Side-chain replacements in a minibinder against a PPM-type phosphatase domain

The target is a PPM-type phosphatase domain-containing protein from Pseudonocardiaceae.

Target sequence: MLRNEVMSWDTASRQGGRQFNADAVGASMDGDSVVFALADGIGDTMWAGEAARVASDVAARTSTAAGPVEAVLAAQRALDALNTGADTLLVVAMPTEDGYDIAWVGDVRAYVWDGIELKQVTSDQTMAEYFRLHDTVPTPRMEHVVTNSLRTTSEERVGRTSVTGVKSLLLSSDGVHKVVSPEVIQGVLAEEGTTALSRVSTLVDTAMVLGGTDNATAVLITSRT

Starting binder sequence: MTPVEKVHEALTQIIDLIQVQDGDDVYYFVEGGKIKLRKANIPVYESKKLEALTKRFLDAANE

Folding the sequences together gives this model.
Amino acid sequence: MLRNEVMSWDTASRQGGRQFNADAVGASMDGDSVVFALADGIGDTMWAGEAARVASDVAARTSTAAGPVEAVLAAQRALDALNTGADTLLVVAMPTEDGYDIAWVGDVRAYVWDGIELKQVTSDQTMAEYFRLHDTVPTPRMEHVVTNSLRTTSEERVGRTSVTGVKSLLLSSDGVHKVVSPEVIQGVLAEEGTTALSRVSTLVDTAMVLGGTDNATAVLITSRT
Amino acid sequence: MTPVEKVHEALTQIIDLIQVQDGDDVYYFVEGGKIKLRKANIPVYESKKLEALTKRFLDAANE
Repeated sequence: MLRNEVMSWDTASRQGGRQFNADAVGASMDGDSVVFALADGIGDTMWAGEAARVASDVAARTSTAAGPVEAVLAAQRALDALNTGADTLLVVAMPTEDGYDIAWVGDVRAYVWDGIELKQVTSDQTMAEYFRLHDTVPTPRMEHVVTNSLRTTSEERVGRTSVTGVKSLLLSSDGVHKVVSPEVIQGVLAEEGTTALSRVSTLVDTAMVLGGTDNATAVLITSRT
Repeated sequence: MTPVEKVHEALTQIIDLIQVQDGDDVYYFVEGGKIKLRKANIPVYESKKLEALTKRFLDAANE
């Protein structure tokens, strides 16, 4: 029995206008489940790309029994071993019986699509989000002040949530979601008869068409039921 | 001024001071037991003014 009998998934990534693609995706089996991770390396360097690849790989290879917060902490320990000082942002999604357990650091996002509504289930760890939560209007550039990273996080600062009743789970780096509106993302997911590959490809290509210059990466996981 | 408003004002001034190029991200992080602001891919713009504003930001954030 192939693991894709219950779900389908695919990824797309574009370097954009950067010198390196410092985004990375991890996907690895734990029994019949697949663990997913998306890392957004900090900076436009080969070392940021290495940090993202190590982090996403280690997180994706973490057992579902340990949970996604432990996957984030395991990835942090792996970065500490690199001696480069390079850092990354990260989101991890682990399947559960009826949904996903999700952990994140920074402004890499997870969304759920239930067939009708697209909903972000992570909360960006940015100063803009901090001010919105305190009823203070952030300036636009405060969306770019990230308050947590894989090297700097601690167990209590790791974002976490659990979701159920999910038709599709979308992971995205900010090269997608800060360029492509939620309405356009929802429209791509709502189009009938398209594959996971077509959907993620459209999202990252749309980011480029709309003038995005950052690395852009998306992972889409869809229940076959 | 509330503590949140003081943090907002200080951060606004820091962003204005260190914004050299469009599209740069700023990272708020701990390094060597100190809280720092750093732009990705660009050496930190160093000045006495930036140090003073960063201290104001950190002091307000800890109220």

All structures and binding outcomes here are computed predictions, not measurements.

1. We begin with D25M and Y27A, taking the starting binder as the reference. Its loop residue D25 hydrogen-bonds to target H144 and lies near the like-charged D174, while Y27, on the first strand, rests against target I42 and V146. Predicted binding drops. The variant has no dependable pose, so although removing the tyrosine ring plausibly costs packing, neither replacement can be singled out.

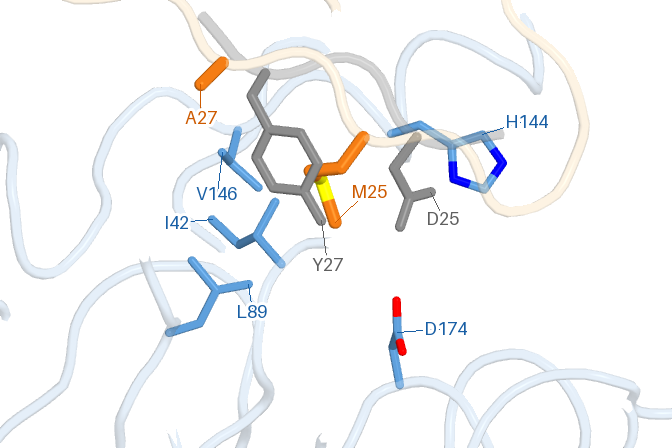
D25M and Y27A near target I42, H144, V146 and D174, with old side chains gray, new ones orange and target residues blue. These views use one predicted model apiece and draw its polar contacts as dashes; the text goes by what most predictions agree on, which may be fewer bonds.

2. F57D changes a phenylalanine on the binder's second helix that leans on target M127. The replacement is predicted to disfavor binding. The complex cannot be modelled with confidence, but a carboxylate is probably a poor partner for a nonpolar methionine.

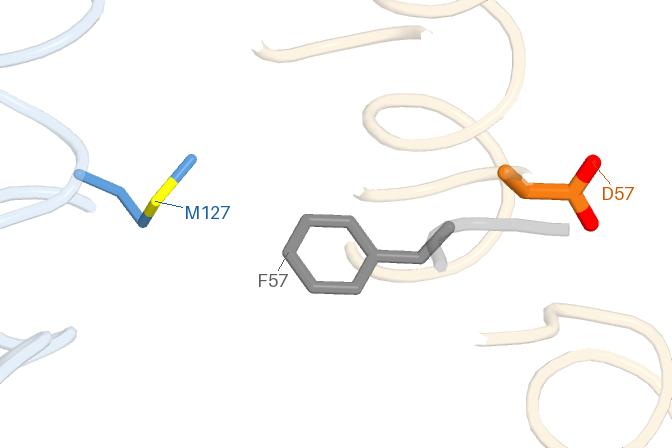
F57D beside target M127, with the variant laid onto the reference pose.

3. V26S falls on the first strand, where the valine's backbone hydrogen-bonds to that of target H144 and V146. In this variant, the modelled association is about as strong as in the reference, which we keep. S26 only grazes target I42, H144 and V146, and V146 also loses its packing with binder Y27 and its backbone bond to binder Y28. The contacts do not explain why this loosening is tolerated.

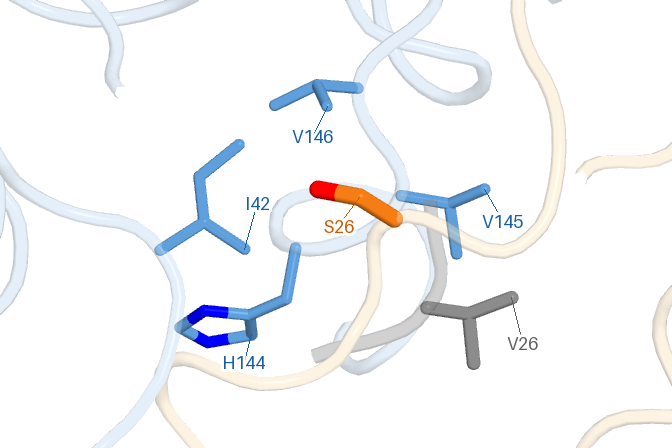
V26S with target I42, H144, V145 and V146.

4. V4A trims a valine early in the first helix that touches target F131 and H134. The computed verdict is worse binding. No reliable pose emerges, so we cannot see what the alanine does, and the cause remains uncertain.

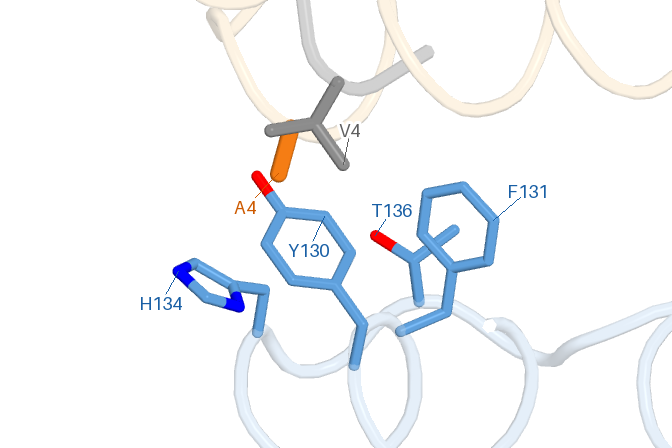
V4A with target Y130, F131, H134 and T136.

5. A40N alters a loop alanine that only brushes target I42 and G43. The result is predicted to be a far tighter binder, and it becomes the reference. N40 is no more engaged than the alanine was. Elsewhere, binder V20 now meets target H144, and the backbones of binder G23 and D24 hydrogen-bond to target R18 and H144 respectively, while binder Y28 loses its backbone bond to target V146. The benefit looks indirect, perhaps a reseating of the loop before the first strand.

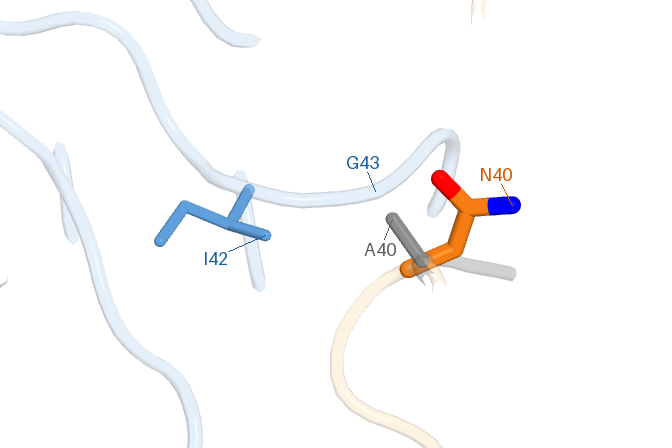
A40N beside target I42 and G43.

6. F57R puts arginine in place of the ring that lies against target M127. The binder is predicted to hold the target far less firmly. R57 finds no lasting partner. Binder I15 picks up M127, but binder V7, L11 and V20 lose contacts with target F131, M142 and R141 respectively. Since both charges fare badly, position 57 probably needs a nonpolar side chain.

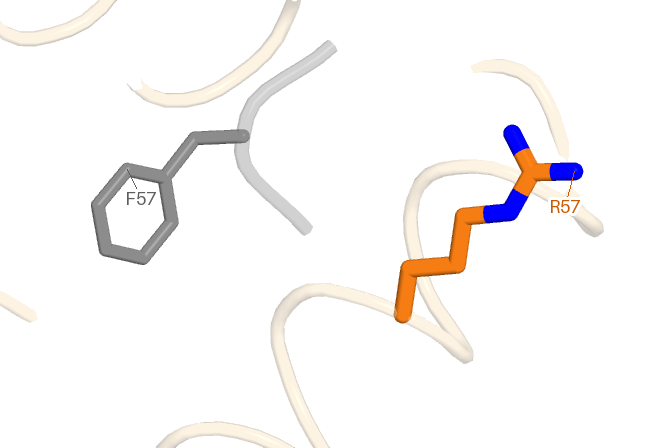
F57R, with the reference binder laid onto the new pose and no target residue near enough to draw.

7. V26K replaces the strand valine, which in this reference touches target V145 as well as pairing with the backbone of H144 and V146. Computed binding falls sharply. There is no trustworthy pose to inspect. Serine was tolerated in the starting binder, so the likelier difficulty is fitting a long, charged side chain beside the paired backbones.

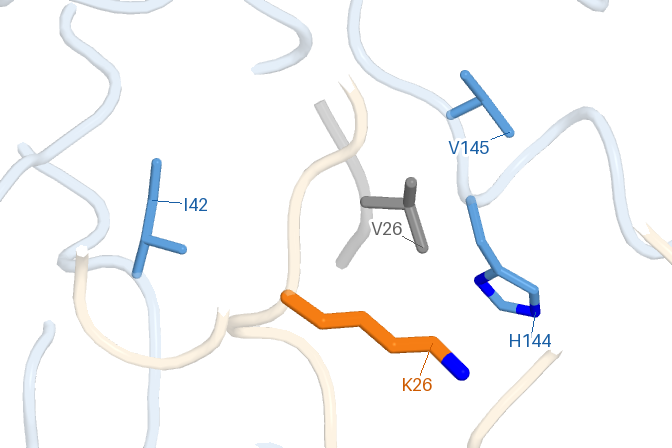
V26K near target I42, H144 and V145, with the variant laid onto the reference pose.

8. H8R changes a first-helix histidine that nestles among target F131, T136 and M142 and hydrogen-bonds to the backbone of V137. The replacement is expected to work against binding. R8 keeps all of these contacts except T136, and binder L11 gains one with target V145. So modest a rearrangement does not clearly account for the loss.

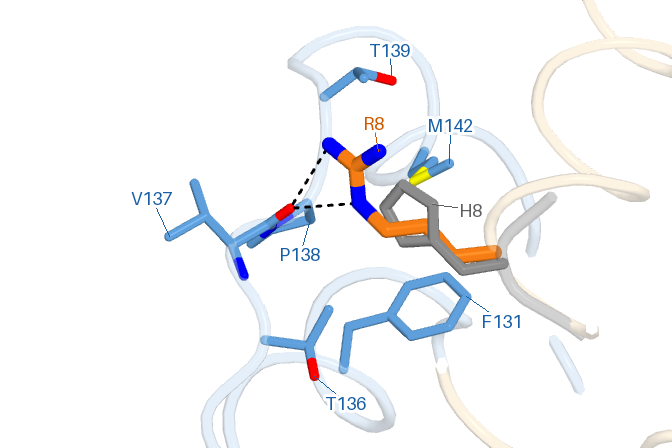
H8R with target F131, T136, V137 and M142.

9. V7M lengthens a first-helix residue that touches target F131. In this variant, predicted binding is stronger than in the reference, and M7 is carried forward alongside N40. The methionine keeps F131 and also reaches target Y130. Its flexible, nonpolar chain probably covers this aromatic face of the target helix better than a short, branched valine can.

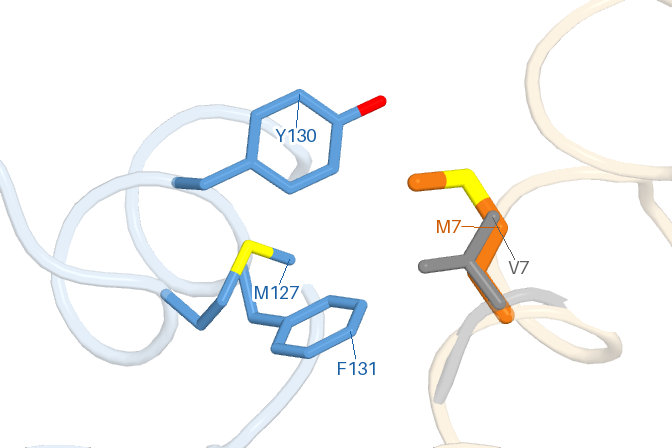
V7M with target M127, Y130 and F131.

10. H8Y and D24H come together. H8 contacts target F131, T136, V137 and M142, and the loop residue D24 bonds through its backbone to target H144. The modelled hold on the target is much less firm. Y8 reproduces the histidine's contacts, whereas H24 scarcely reaches H144 and binder G23 loses its bond to target R18. That points toward the loop, although the pair does not isolate D24H.

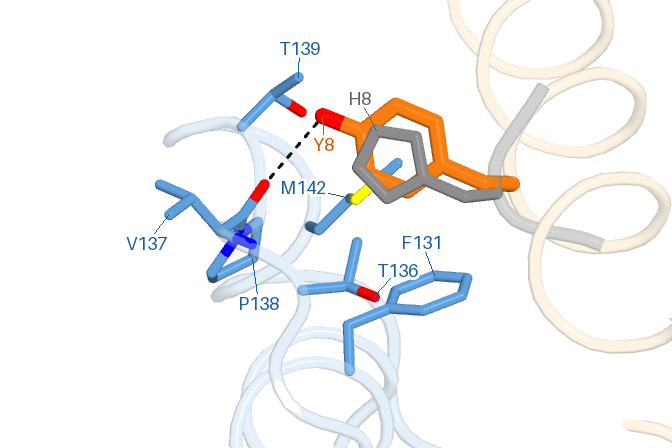
H8Y with target F131, T136, V137 and M142.

11. M7F and D24Q replace the methionine lying on target Y130 and F131 and the aspartate whose backbone binds target H144. Predicted binding drops steeply. F7 keeps F131 but trades Y130 for M127. Q24 loses the H144 bond, and binder G23 again lets go of target R18, despite new contacts from binder D25, Y27 and Y28. The recurring losses suggest that aspartate helps shape this loop, but the rigid ring at position 7 may share the blame.

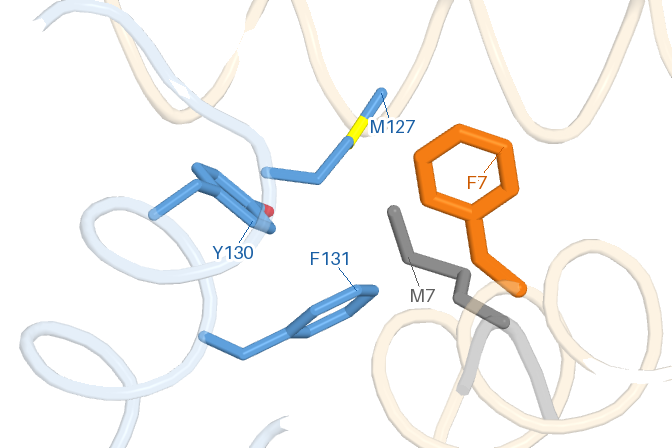
M7F with target M127, Y130 and F131.

12. Next are D25K and Y27V. In the reference, D25 sits close to the target carboxylates D40, D107 and D174, while Y27 touches target I42, V146, S149 and T152 and hydrogen-bonds to D87. The pair is predicted to favor binding, and both enter the reference. K25 forms salt bridges with D107 and D174 and lays its chain along target I42, L89 and V146. V27 keeps V146 and S149, binder Y28 regains its backbone bond to V146 and touches target T147, and binder F29 meets T152. Turning repulsion into attraction is a likely source of the gain, though the smaller valine may also help the strand settle.

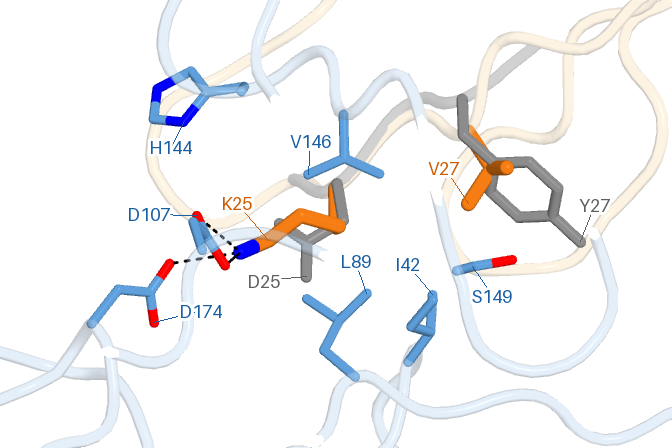
D25K and Y27V with target I42, L89, D107, V146, S149 and D174.

13. L11K and K25N change a first-helix leucine lying against target M127 and M142 and the lysine that bridges to target D107 and D174. The result is predicted to be a far looser binder than the reference. K11 still touches both methionines, but N25 retains only target I42. Either the lost salt bridges or a charge placed on a nonpolar patch could be costly, and we cannot separate the two.

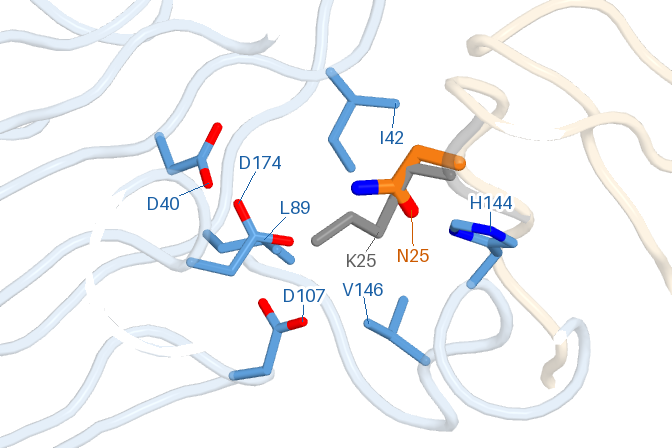
K25N with target D40, I42, L89, D107, V146 and D174.

14. V4N puts an amide where valine meets target F131 and H134. The binder is predicted to hold the target about as firmly, and the reference stands. N4 keeps H134 and gives up F131. That contact seems dispensable here, so lost nonpolar packing is not a sufficient explanation for the earlier alanine result, which came in a different background.

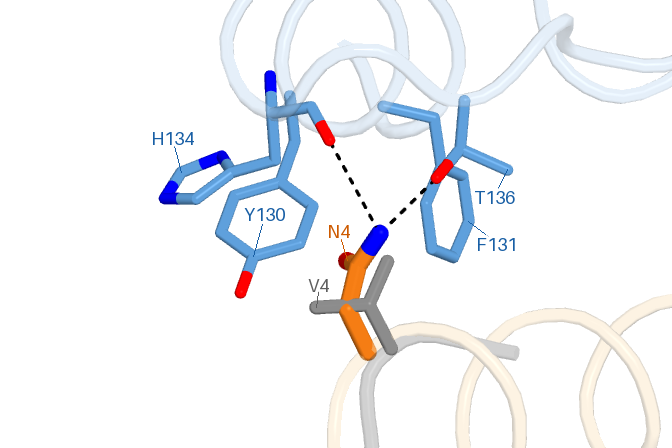
V4N with target Y130, F131, H134 and T136.

15. V4G and H8W remove that same valine side chain and enlarge the residue that contacts target F131, T136, V137 and M142. Computed binding stays about level, and neither replacement is kept. G4 hardly reaches F131, while W8 preserves the histidine's contacts and adds target T139. The larger ring may offset the missing valine, or each change may simply matter little.

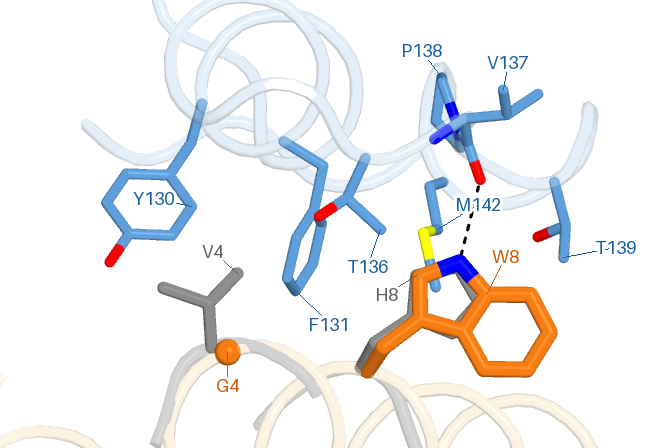
H8W and V4G with target F131, T136, V137, T139 and M142.

16. Q21D places an acid at a loop position that only skims target H144. Its predicted influence on binding is roughly neutral, so Q21 stays. D21 has glancing contact with target R141 and H144 but forms no salt bridge, probably because it lies too far out on the rim.

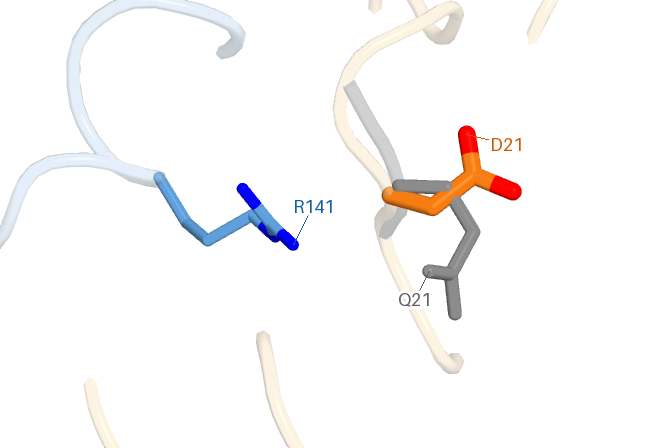
Q21D beside target R141.

17. H8K puts lysine in place of the histidine that sits among target F131, T136 and M142 and bonds to the V137 backbone. In this variant, modelled binding is about as strong as in the reference, which is unchanged. K8 keeps everything but T136, which binder V4 now touches. Arginine lost the same contact and fared worse in an earlier reference, so neither positive charge nor that lost contact at position 8 seems enough to explain its result.

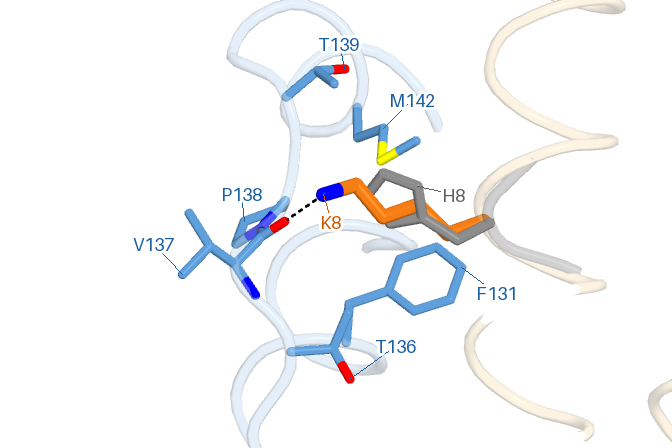
H8K with target F131, T136, V137 and M142.

The best design carries V7M, D25K, Y27V and A40N. It is predicted to bind far better than the start, and its interface is modelled with confidence.

Final binder sequence: MTPVEKMHEALTQIIDLIQVQDGDKVVYFVEGGKIKLRKNNIPVYESKKLEALTKRFLDAANE

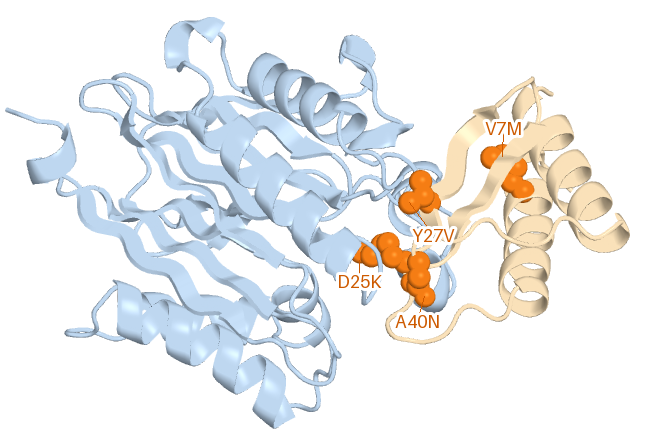
The whole final complex, with the target pale blue, the binder pale orange and side chains that differ from the start as orange spheres.

The predictions favor a binder that covers the target's M127, Y130, F131 and M142 with largely nonpolar helical side chains. Methionine is preferred to valine at binder position 7, and L11, I15 and F57 complete the surface. Charge is best avoided at 57 and possibly at 11. Positions 4 and 8 allow some latitude without a simple rule: asparagine at 4 and lysine at 8 are tolerated, whereas alanine at 4 and arginine at 8 are disfavored.

They also favor pairing the backbone of binder positions 26 and 28 with the target's H144 to V146 stretch, with valine or serine rather than lysine at 26. Just before this strand, lysine at 25, tested together with valine at 27, suits the target's acidic D107 and D174 and the nonpolar residues beside them. Aspartate is the safer choice at binder position 24, although its replacements were only tried in pairs. Finally, asparagine at binder position 40 is strongly favored over alanine, apparently for its influence on contacts elsewhere, since it hardly meets the target itself.